# Designing a minibinder for a HIT domain-containing protein from Burkholderiales

Target sequence: MSCPLCEGDGGFVVARTPQFRVVRVVDGDEAQRFPAFYRLIWSAHVAEFSDLSVTDRHACMDAVTEIERTLRSLLAPTKVNIASLGNVVPHLHWHVVARFDWDSHFPAPIWAMPQRELGGPAVERLPLALARVDAAVLHSLTIAIR

Starting binder sequence: MPLFDDFWDFSEFVRDILLSAADDEEAMRTLKRELKRRGASPEQRAIAIELLKEMREERRRRRR

Modelled complex:
Amino acid sequence: MSCPLCEGDGGFVVARTPQFRVVRVVDGDEAQRFPAFYRLIWSAHVAEFSDLSVTDRHACMDAVTEIERTLRSLLAPTKVNIASLGNVVPHLHWHVVARFDWDSHFPAPIWAMPQRELGGPAVERLPLALARVDAAVLHSLTIAIR
Amino acid sequence: MPLFDDFWDFSEFVRDILLSAADDEEAMRTLKRELKRRGASPEQRAIAIELLKEMREERRRRRR
Repeated sequence: MSCPLCEGDGGFVVARTPQFRVVRVVDGDEAQRFPAFYRLIWSAHVAEFSDLSVTDRHACMDAVTEIERTLRSLLAPTKVNIASLGNVVPHLHWHVVARFDWDSHFPAPIWAMPQRELGGPAVERLPLALARVDAAVLHSLTIAIR
Repeated sequence: MPLFDDFWDFSEFVRDILLSAADDEEAMRTLKRELKRRGASPEQRAIAIELLKEMREERRRRRR
């Protein structure tokens, strides 16, 4: 079977290195409901986090941490969610999602049932444009992951 | 097709423009011109513009 994360980017590419790429989810209902939703996607097709070397595990989690820190700093979310699932696409990737107590699912996980309807686009509730968030994520990674 | 091989190259491209320009207005004009020449998508252009602004603020903080 083909792997969609091997064959495609998995979102709008914010940052790319030989080891991984960071994308923002831009298509579908998830992007509309959770506009500050990023993924770190490992370049090589490995299924599990423990398949990575110690050095690669550190690089992976350092990058995930920088995405989280950036989202916290710019968006002041109620919480940031970090998850690696992979049941549908068994290619290692990490979700990093800014969560707000007003979002459609809070306090439930984004994959659960909605808790409420929003009166307008979620992106309009963010204090900054997504391009600014993207640029800050990229910049933070270039500083921290050298 | 990626605009650059990796984000280090992209970051250096933007930084070189900022540091080479006579002022911030020239830096922005040059960045926009170069992104157009390279075929950057609207999304790629937006992130590059915001990156230039971020680097500009970082430089100002360091000089204070």

Every structure and binding change here comes from a computer model judging predicted interfaces, not from measurement.

## Helix 3 and the aromatic side chains of helix 1

Relative to the starting design, our first running best, Glu43→Val is predicted to bind worse. Glu43, on the binder's helix 3, rests against the target's Phe12. With valine, the model cannot place the binder reliably, so there are no new contacts to examine.

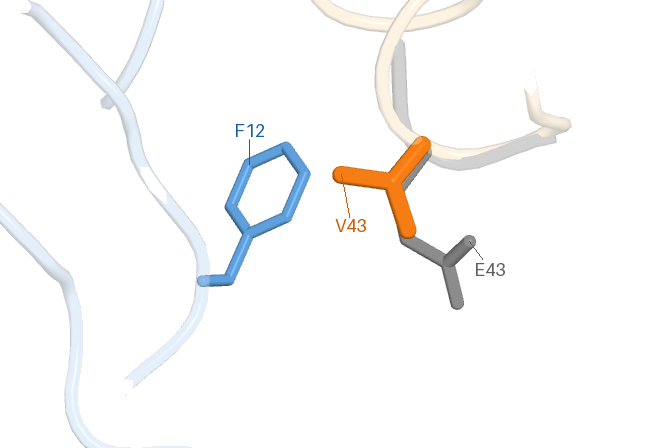
Glu43→Val overlaid on the earlier pose near Phe12, with the old side chain gray, the new one orange and target residues blue. The close-ups each come from a single predicted structure, whose polar contacts are dashed; the discussion ignores those that don't recur across predictions.

With Met55→Phe, the binder is predicted to bind as before. Both side chains lean on the target's His139 from helix 3, and the ring finds no additional partner. The running best stays.

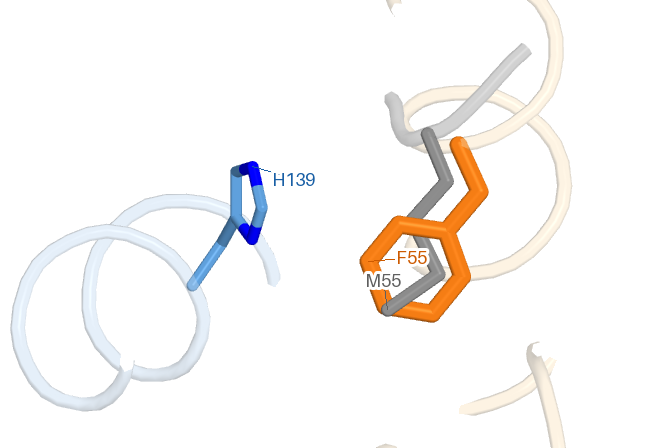
Met55→Phe beside the target's His139.

I'd call the pair Phe7→Trp and Ile47→Tyr a predicted loser for binding. Phe7, on helix 1, lies against the target's Ala15, Arg16, Thr17, Leu138, Leu141 and Thr142, while Ile47, on helix 3, meets its Val14, Asp134 and Ala135. The mutant has no dependable pose. Crowding is plausible, but neither swap can be singled out.

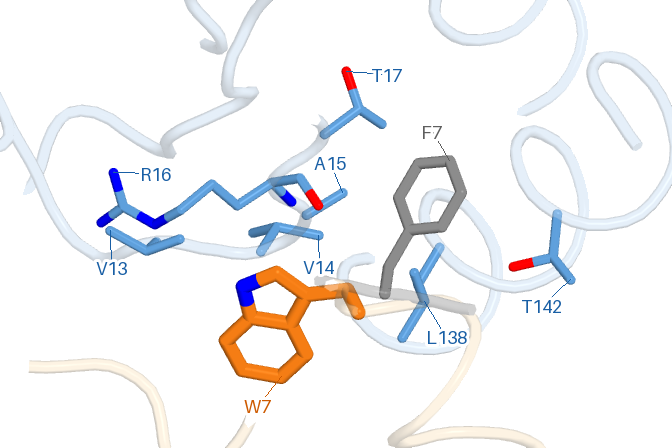
Phe7→Trp among the target's Val13 to Thr17, Leu138 and Thr142.

For the mutant with Glu43→Pro and Glu58→Phe, the interface is predicted to bind worse, and its placement is uncertain. Proline can disrupt a helix, and phenylalanine cannot reproduce Glu58's hydrogen bond to the target's His139. Either could be responsible.

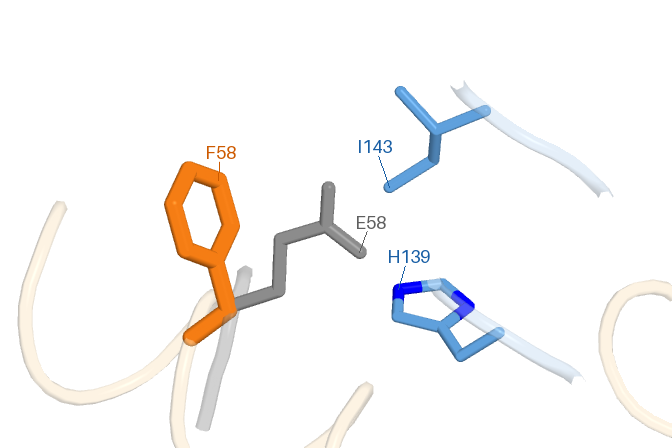
Glu58→Phe overlaid on the earlier pose near the target's His139 and Ile143.

Compared with the running best, Leu51→Met is expected to bind worse. Leu51 is another helix 3 neighbor of the target's His139. Methionine is also hydrophobic, yet yields no reliable pose, so leucine's branched, less flexible shape may matter.

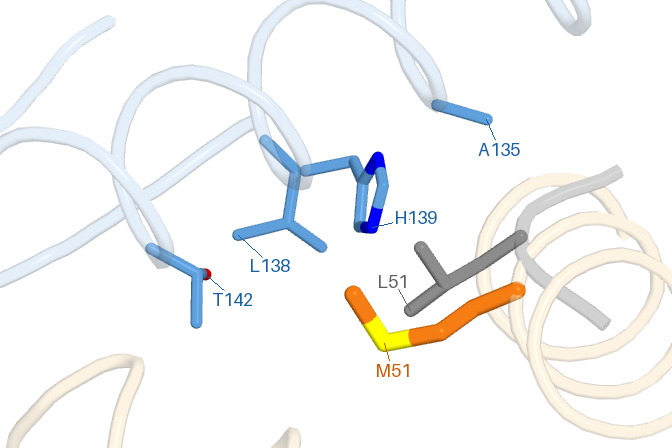
Leu51→Met near the target's Ala135, Leu138, His139 and Thr142.

Swap Phe7→Gln, and the binder is expected to bind less readily. Phenylalanine combines broad packing with a backbone hydrogen bond to the target's Arg16. The mutant cannot be placed with confidence; perhaps a long polar side chain sits poorly by the target's leucines.

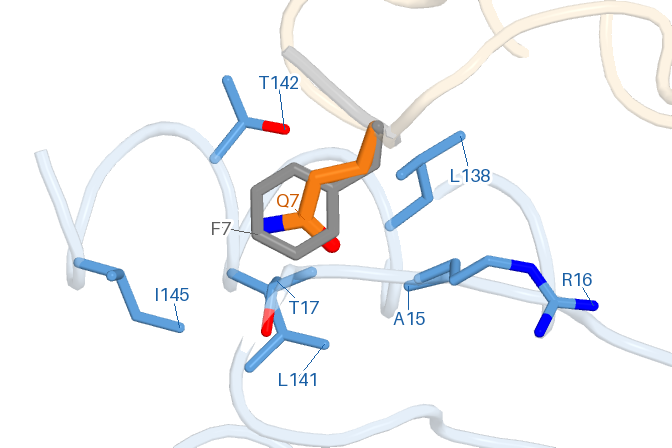
Phe7→Gln near the target's Ala15 to Thr17, Leu138, Leu141, Thr142 and Ile145.

I'd count Asp6→Ala as a predicted loss for binding. Asp6, in a binder loop, only grazes the target's Arg16, Thr17 and Pro18. Such light contact does not explain why the mutant's pose becomes uncertain.

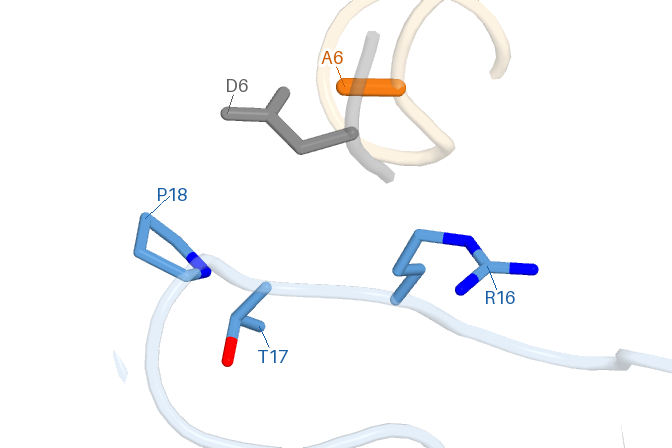
Asp6→Ala beside the target's Arg16, Thr17 and Pro18.

## Along helix 3, facing Phe12 and Ala131

For Glu43→Gln, the computed interface binds no differently. Glutamine keeps the contact with the target's Phe12, suggesting that the negative charge is dispensable. The binder's Ile47 trades the target's Val14 for Phe12, and the swap is not kept.

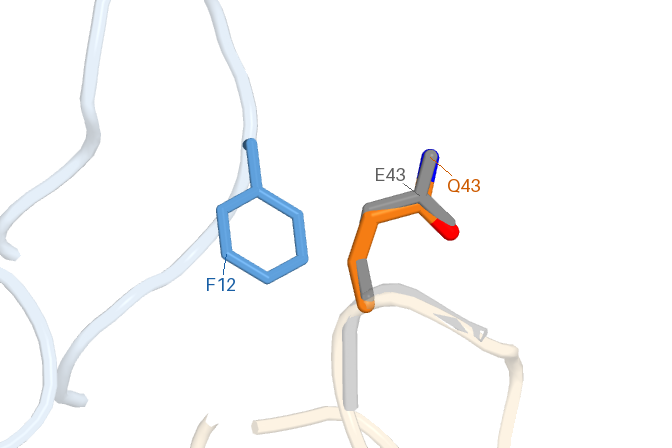
Glu43→Gln against the target's Phe12.

Against the running best, Glu50→Asp is predicted to bind worse. Glu50 lies against the target's Ala131 and Arg132. Aspartate keeps the charge but leaves the pose unsettled, possibly because it has less reach and is less suited to a helix.

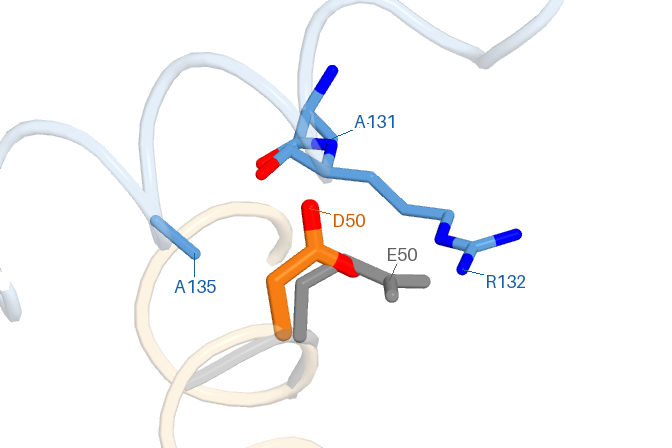
Glu50→Asp overlaid on the earlier pose near the target's Ala131, Arg132 and Ala135.

Given Glu50→Gly and Glu54→Asp, the binder is predicted to bind less readily, with no trustworthy pose. One swap removes the side chain facing the target's Ala131 and Arg132, and the other shortens one touching its His139. Both may also weaken helix 3, and their effects cannot be separated.

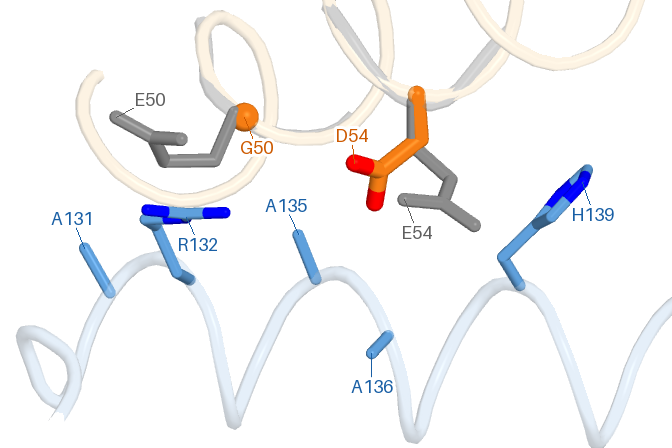
Glu50→Gly and Glu54→Asp overlaid on the earlier pose near the target's Ala131, Arg132, Ala135, Ala136 and His139.

I'd call Ala46→Ile a loser for predicted binding. Ala46 just brushes the target's Ala131, and the mutant finds no convincing placement. There may be too little room for a branched side chain.

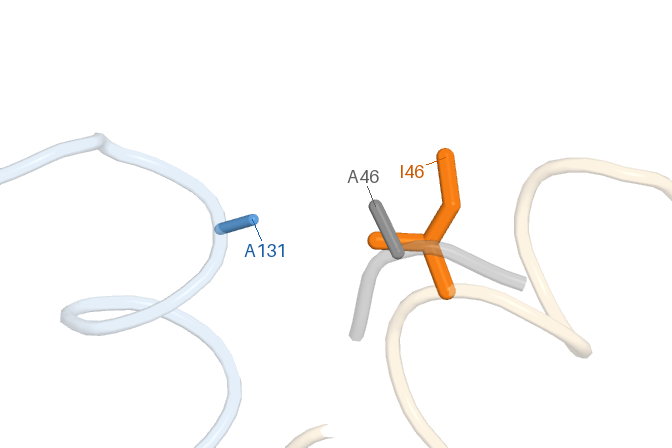
Ala46→Ile beside the target's Ala131.

## The target's strands and Leu138

For the Phe7→Ser mutant, the modelled interface binds far better, making it the new running best. Serine gives up most of the ring's packing but still touches the target's Ala15. It keeps the backbone-to-backbone hydrogen bond with the target's Arg16 and adds another bond to that residue's backbone. The binder's Ile47 also gains contact with the target's Phe12.

A short hydroxyl side chain seems well suited to this strand edge, where backbone groups are available for bonding. Glutamine's result suggests that polarity alone is not enough.

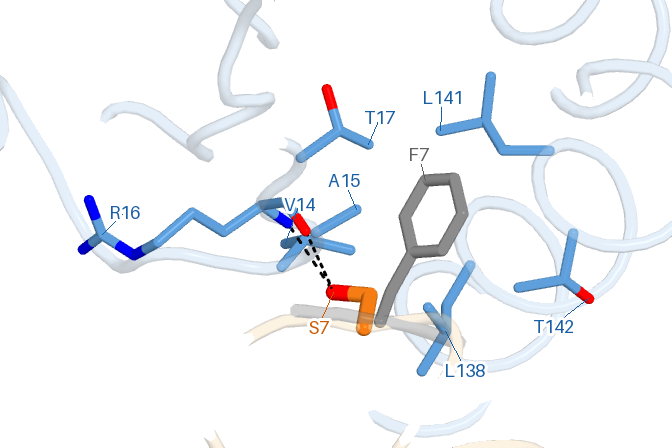
Phe7→Ser near the target's Val14 to Thr17, Leu138, Leu141 and Thr142.

Relative to the new running best, Glu43→Asn is predicted to bind far worse. Glutamate touches the target's Phe12, whereas the asparagine mutant has no reliable pose. That small contact does not account for so large a drop.

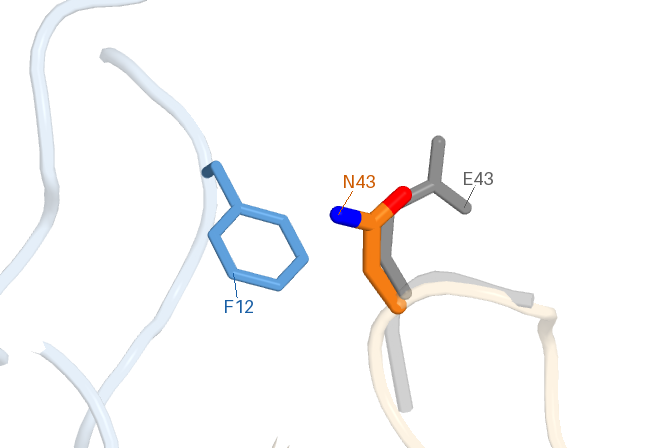
Glu43→Asn overlaid on the earlier pose near the target's Phe12.

With Phe10→Tyr, the binder is expected to bind far less readily. Phe10, on helix 1, sits against the target's Leu138. The mutant's placement is uncertain, but the added hydroxyl may be hard to accommodate in these hydrophobic surroundings.

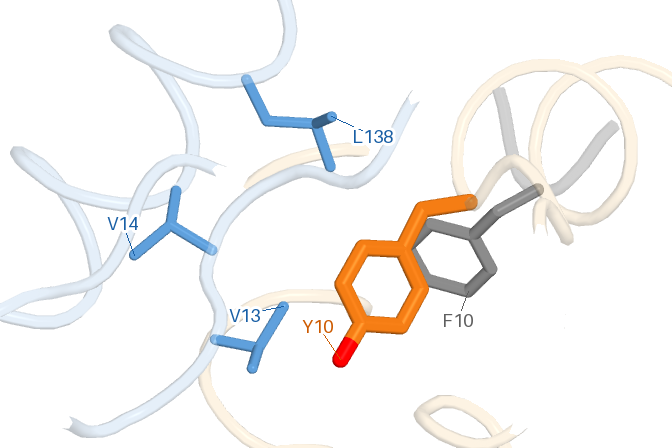
Phe10→Tyr near the target's Val13, Val14 and Leu138.

## The target's helix and the seam beside Val14

I'd call Glu54→Ile a large predicted win for binding, and it joins Ser7 in the running best. Glutamate packs only against the target's His139, while isoleucine also reaches its Arg132, Ala135 and Ala136. The two alanines offer a shallow nonpolar surface that likely suits a hydrocarbon side chain. The binder's Glu50 also gains a salt bridge with the target's Arg132.

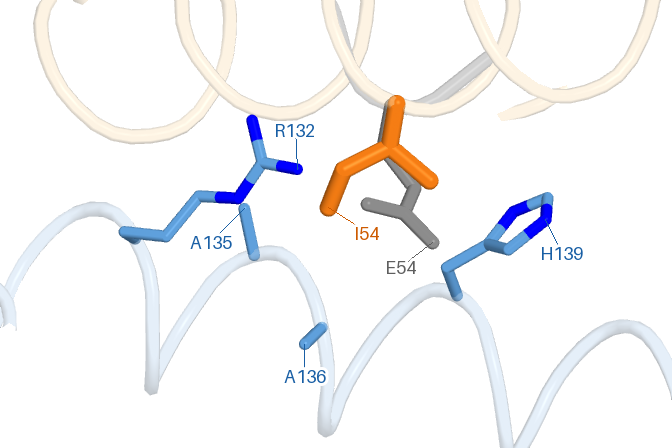
Glu54→Ile against the target's Arg132, Ala135, Ala136 and His139.

For the mutant with Ser11→Thr and Ile47→Met, the computed interface binds better, and both swaps are carried forward. On helix 1, threonine keeps serine's contact with the target's Thr142 and adds Leu138, plausibly through its extra methyl group. Methionine retains the target's Phe12, Asp134 and Ala135 and also reaches Val14.

Elsewhere, the binder's Ser7, Trp8 and Gln44 gain packing with the target's Arg16, Leu141 and Phe12, respectively, while its Met55 leaves the target's His139. This mutant alone cannot divide the credit between the swaps.

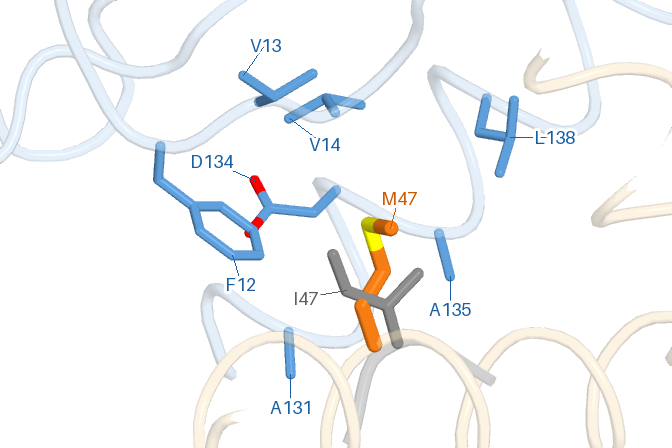
Ile47→Met among the target's Phe12 to Val14, Ala131, Asp134, Ala135 and Leu138.

Next to the running best, Ser7→Met with Arg59→Lys is expected to bind about the same, so neither is kept. Methionine loses serine's extra hydrogen bond and its packing on the target's Arg16, but keeps the backbone pairing and spreads onto the target's Thr17, Leu138, Leu141, Thr142 and Ile145. Packing may compensate for the lost bond, so position 7 apparently need not be small. Neither side chain at binder position 59 makes steady contact with the target.

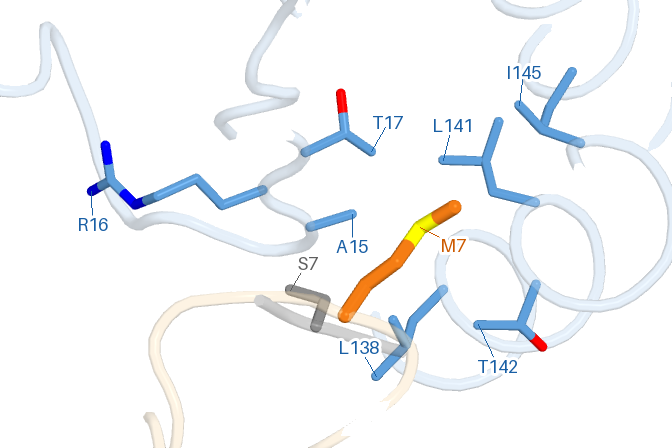
Ser7→Met near the target's Ala15 to Thr17, Leu138, Leu141, Thr142 and Ile145.

Swap Met47→Ile, and the binder is predicted to bind less readily. The target's Val14 drops out of reach, and the binder's Gln44 loses the target's Phe12. Because Thr11 stays, this reversal isolates a benefit of Met47, whose longer, flexible chain seems to span the seam between the target's strand and helix better.

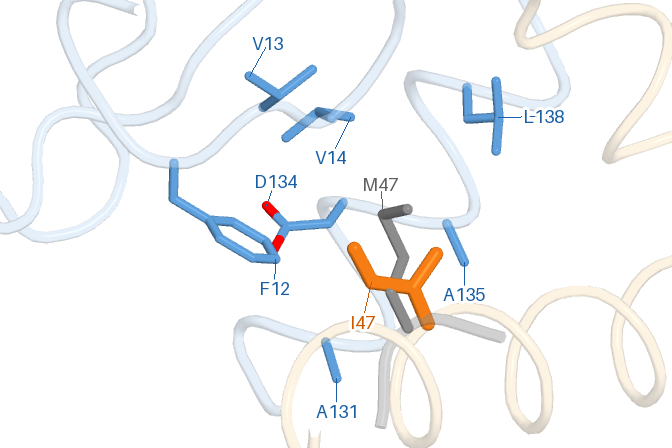
Met47→Ile among the target's Phe12 to Val14, Ala131, Asp134, Ala135 and Leu138.

I'd call Glu43→Asn, tried on this running best, neutral for predicted binding, and it is not kept. Asparagine holds the contact with the target's Phe12. The binder's Met47 gains the target's Leu138, while Ser7 and Trp8 lose some contacts. The same swap was very costly earlier, so perhaps the improved interface tolerates more here.

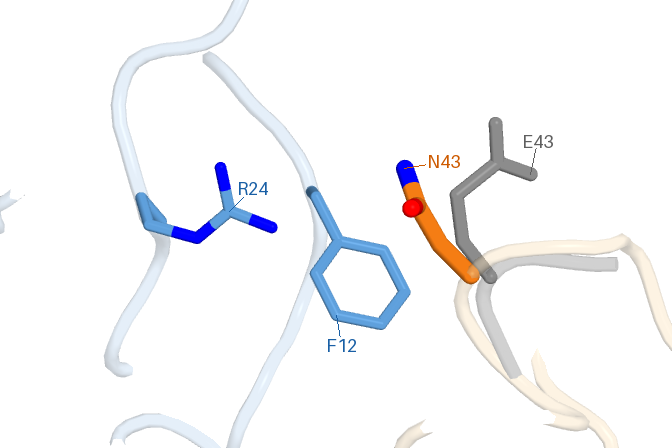
Glu43→Asn near the target's Phe12 and Arg24.

## The whole interface

The best design carries Phe7→Ser, Ser11→Thr, Ile47→Met and Glu54→Ile. It has a confidently modelled interface and is predicted to bind far better than the start.

Final binder sequence: MPLFDDSWDFTEFVRDILLSAADDEEAMRTLKRELKRRGASPEQRAMAIELLKIMREERRRRRR

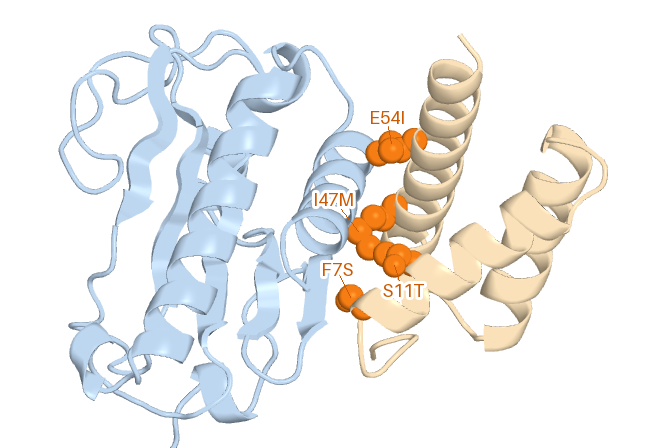
The final complex, with the target pale blue, the binder pale orange and the changed side chains as orange spheres.

On binder helix 1, the predictions favor serine at position 7, hydrogen bonding to the backbone of the target's Arg16, with methionine a possible alternative. Trp8, never varied, covers the target's Thr17, Leu141, Thr142 and Ile145. Phe10 and Thr11 meet the target's Leu138, though threonine's own contribution is unresolved.

On helix 3, they favor hydrophobic side chains with the shape to fit: Met47 between the target's Val14 and Ala135, Leu51 against its His139, and Ile54 over its alanines. Acidic residues complete the face, with Glu50 and Glu57 forming salt bridges to the target's Arg132 and Glu58 hydrogen bonding to its His139. Position 43 can take glutamate or glutamine, while asparagine depends on the rest of the design.

The predictions argue against alanine at binder position 6, glutamine at 7, tyrosine at 10, valine at 43, isoleucine at 46, aspartate at 50 and methionine at 51. Most of those were tested only on the starting design, so the cautions may not hold in every background.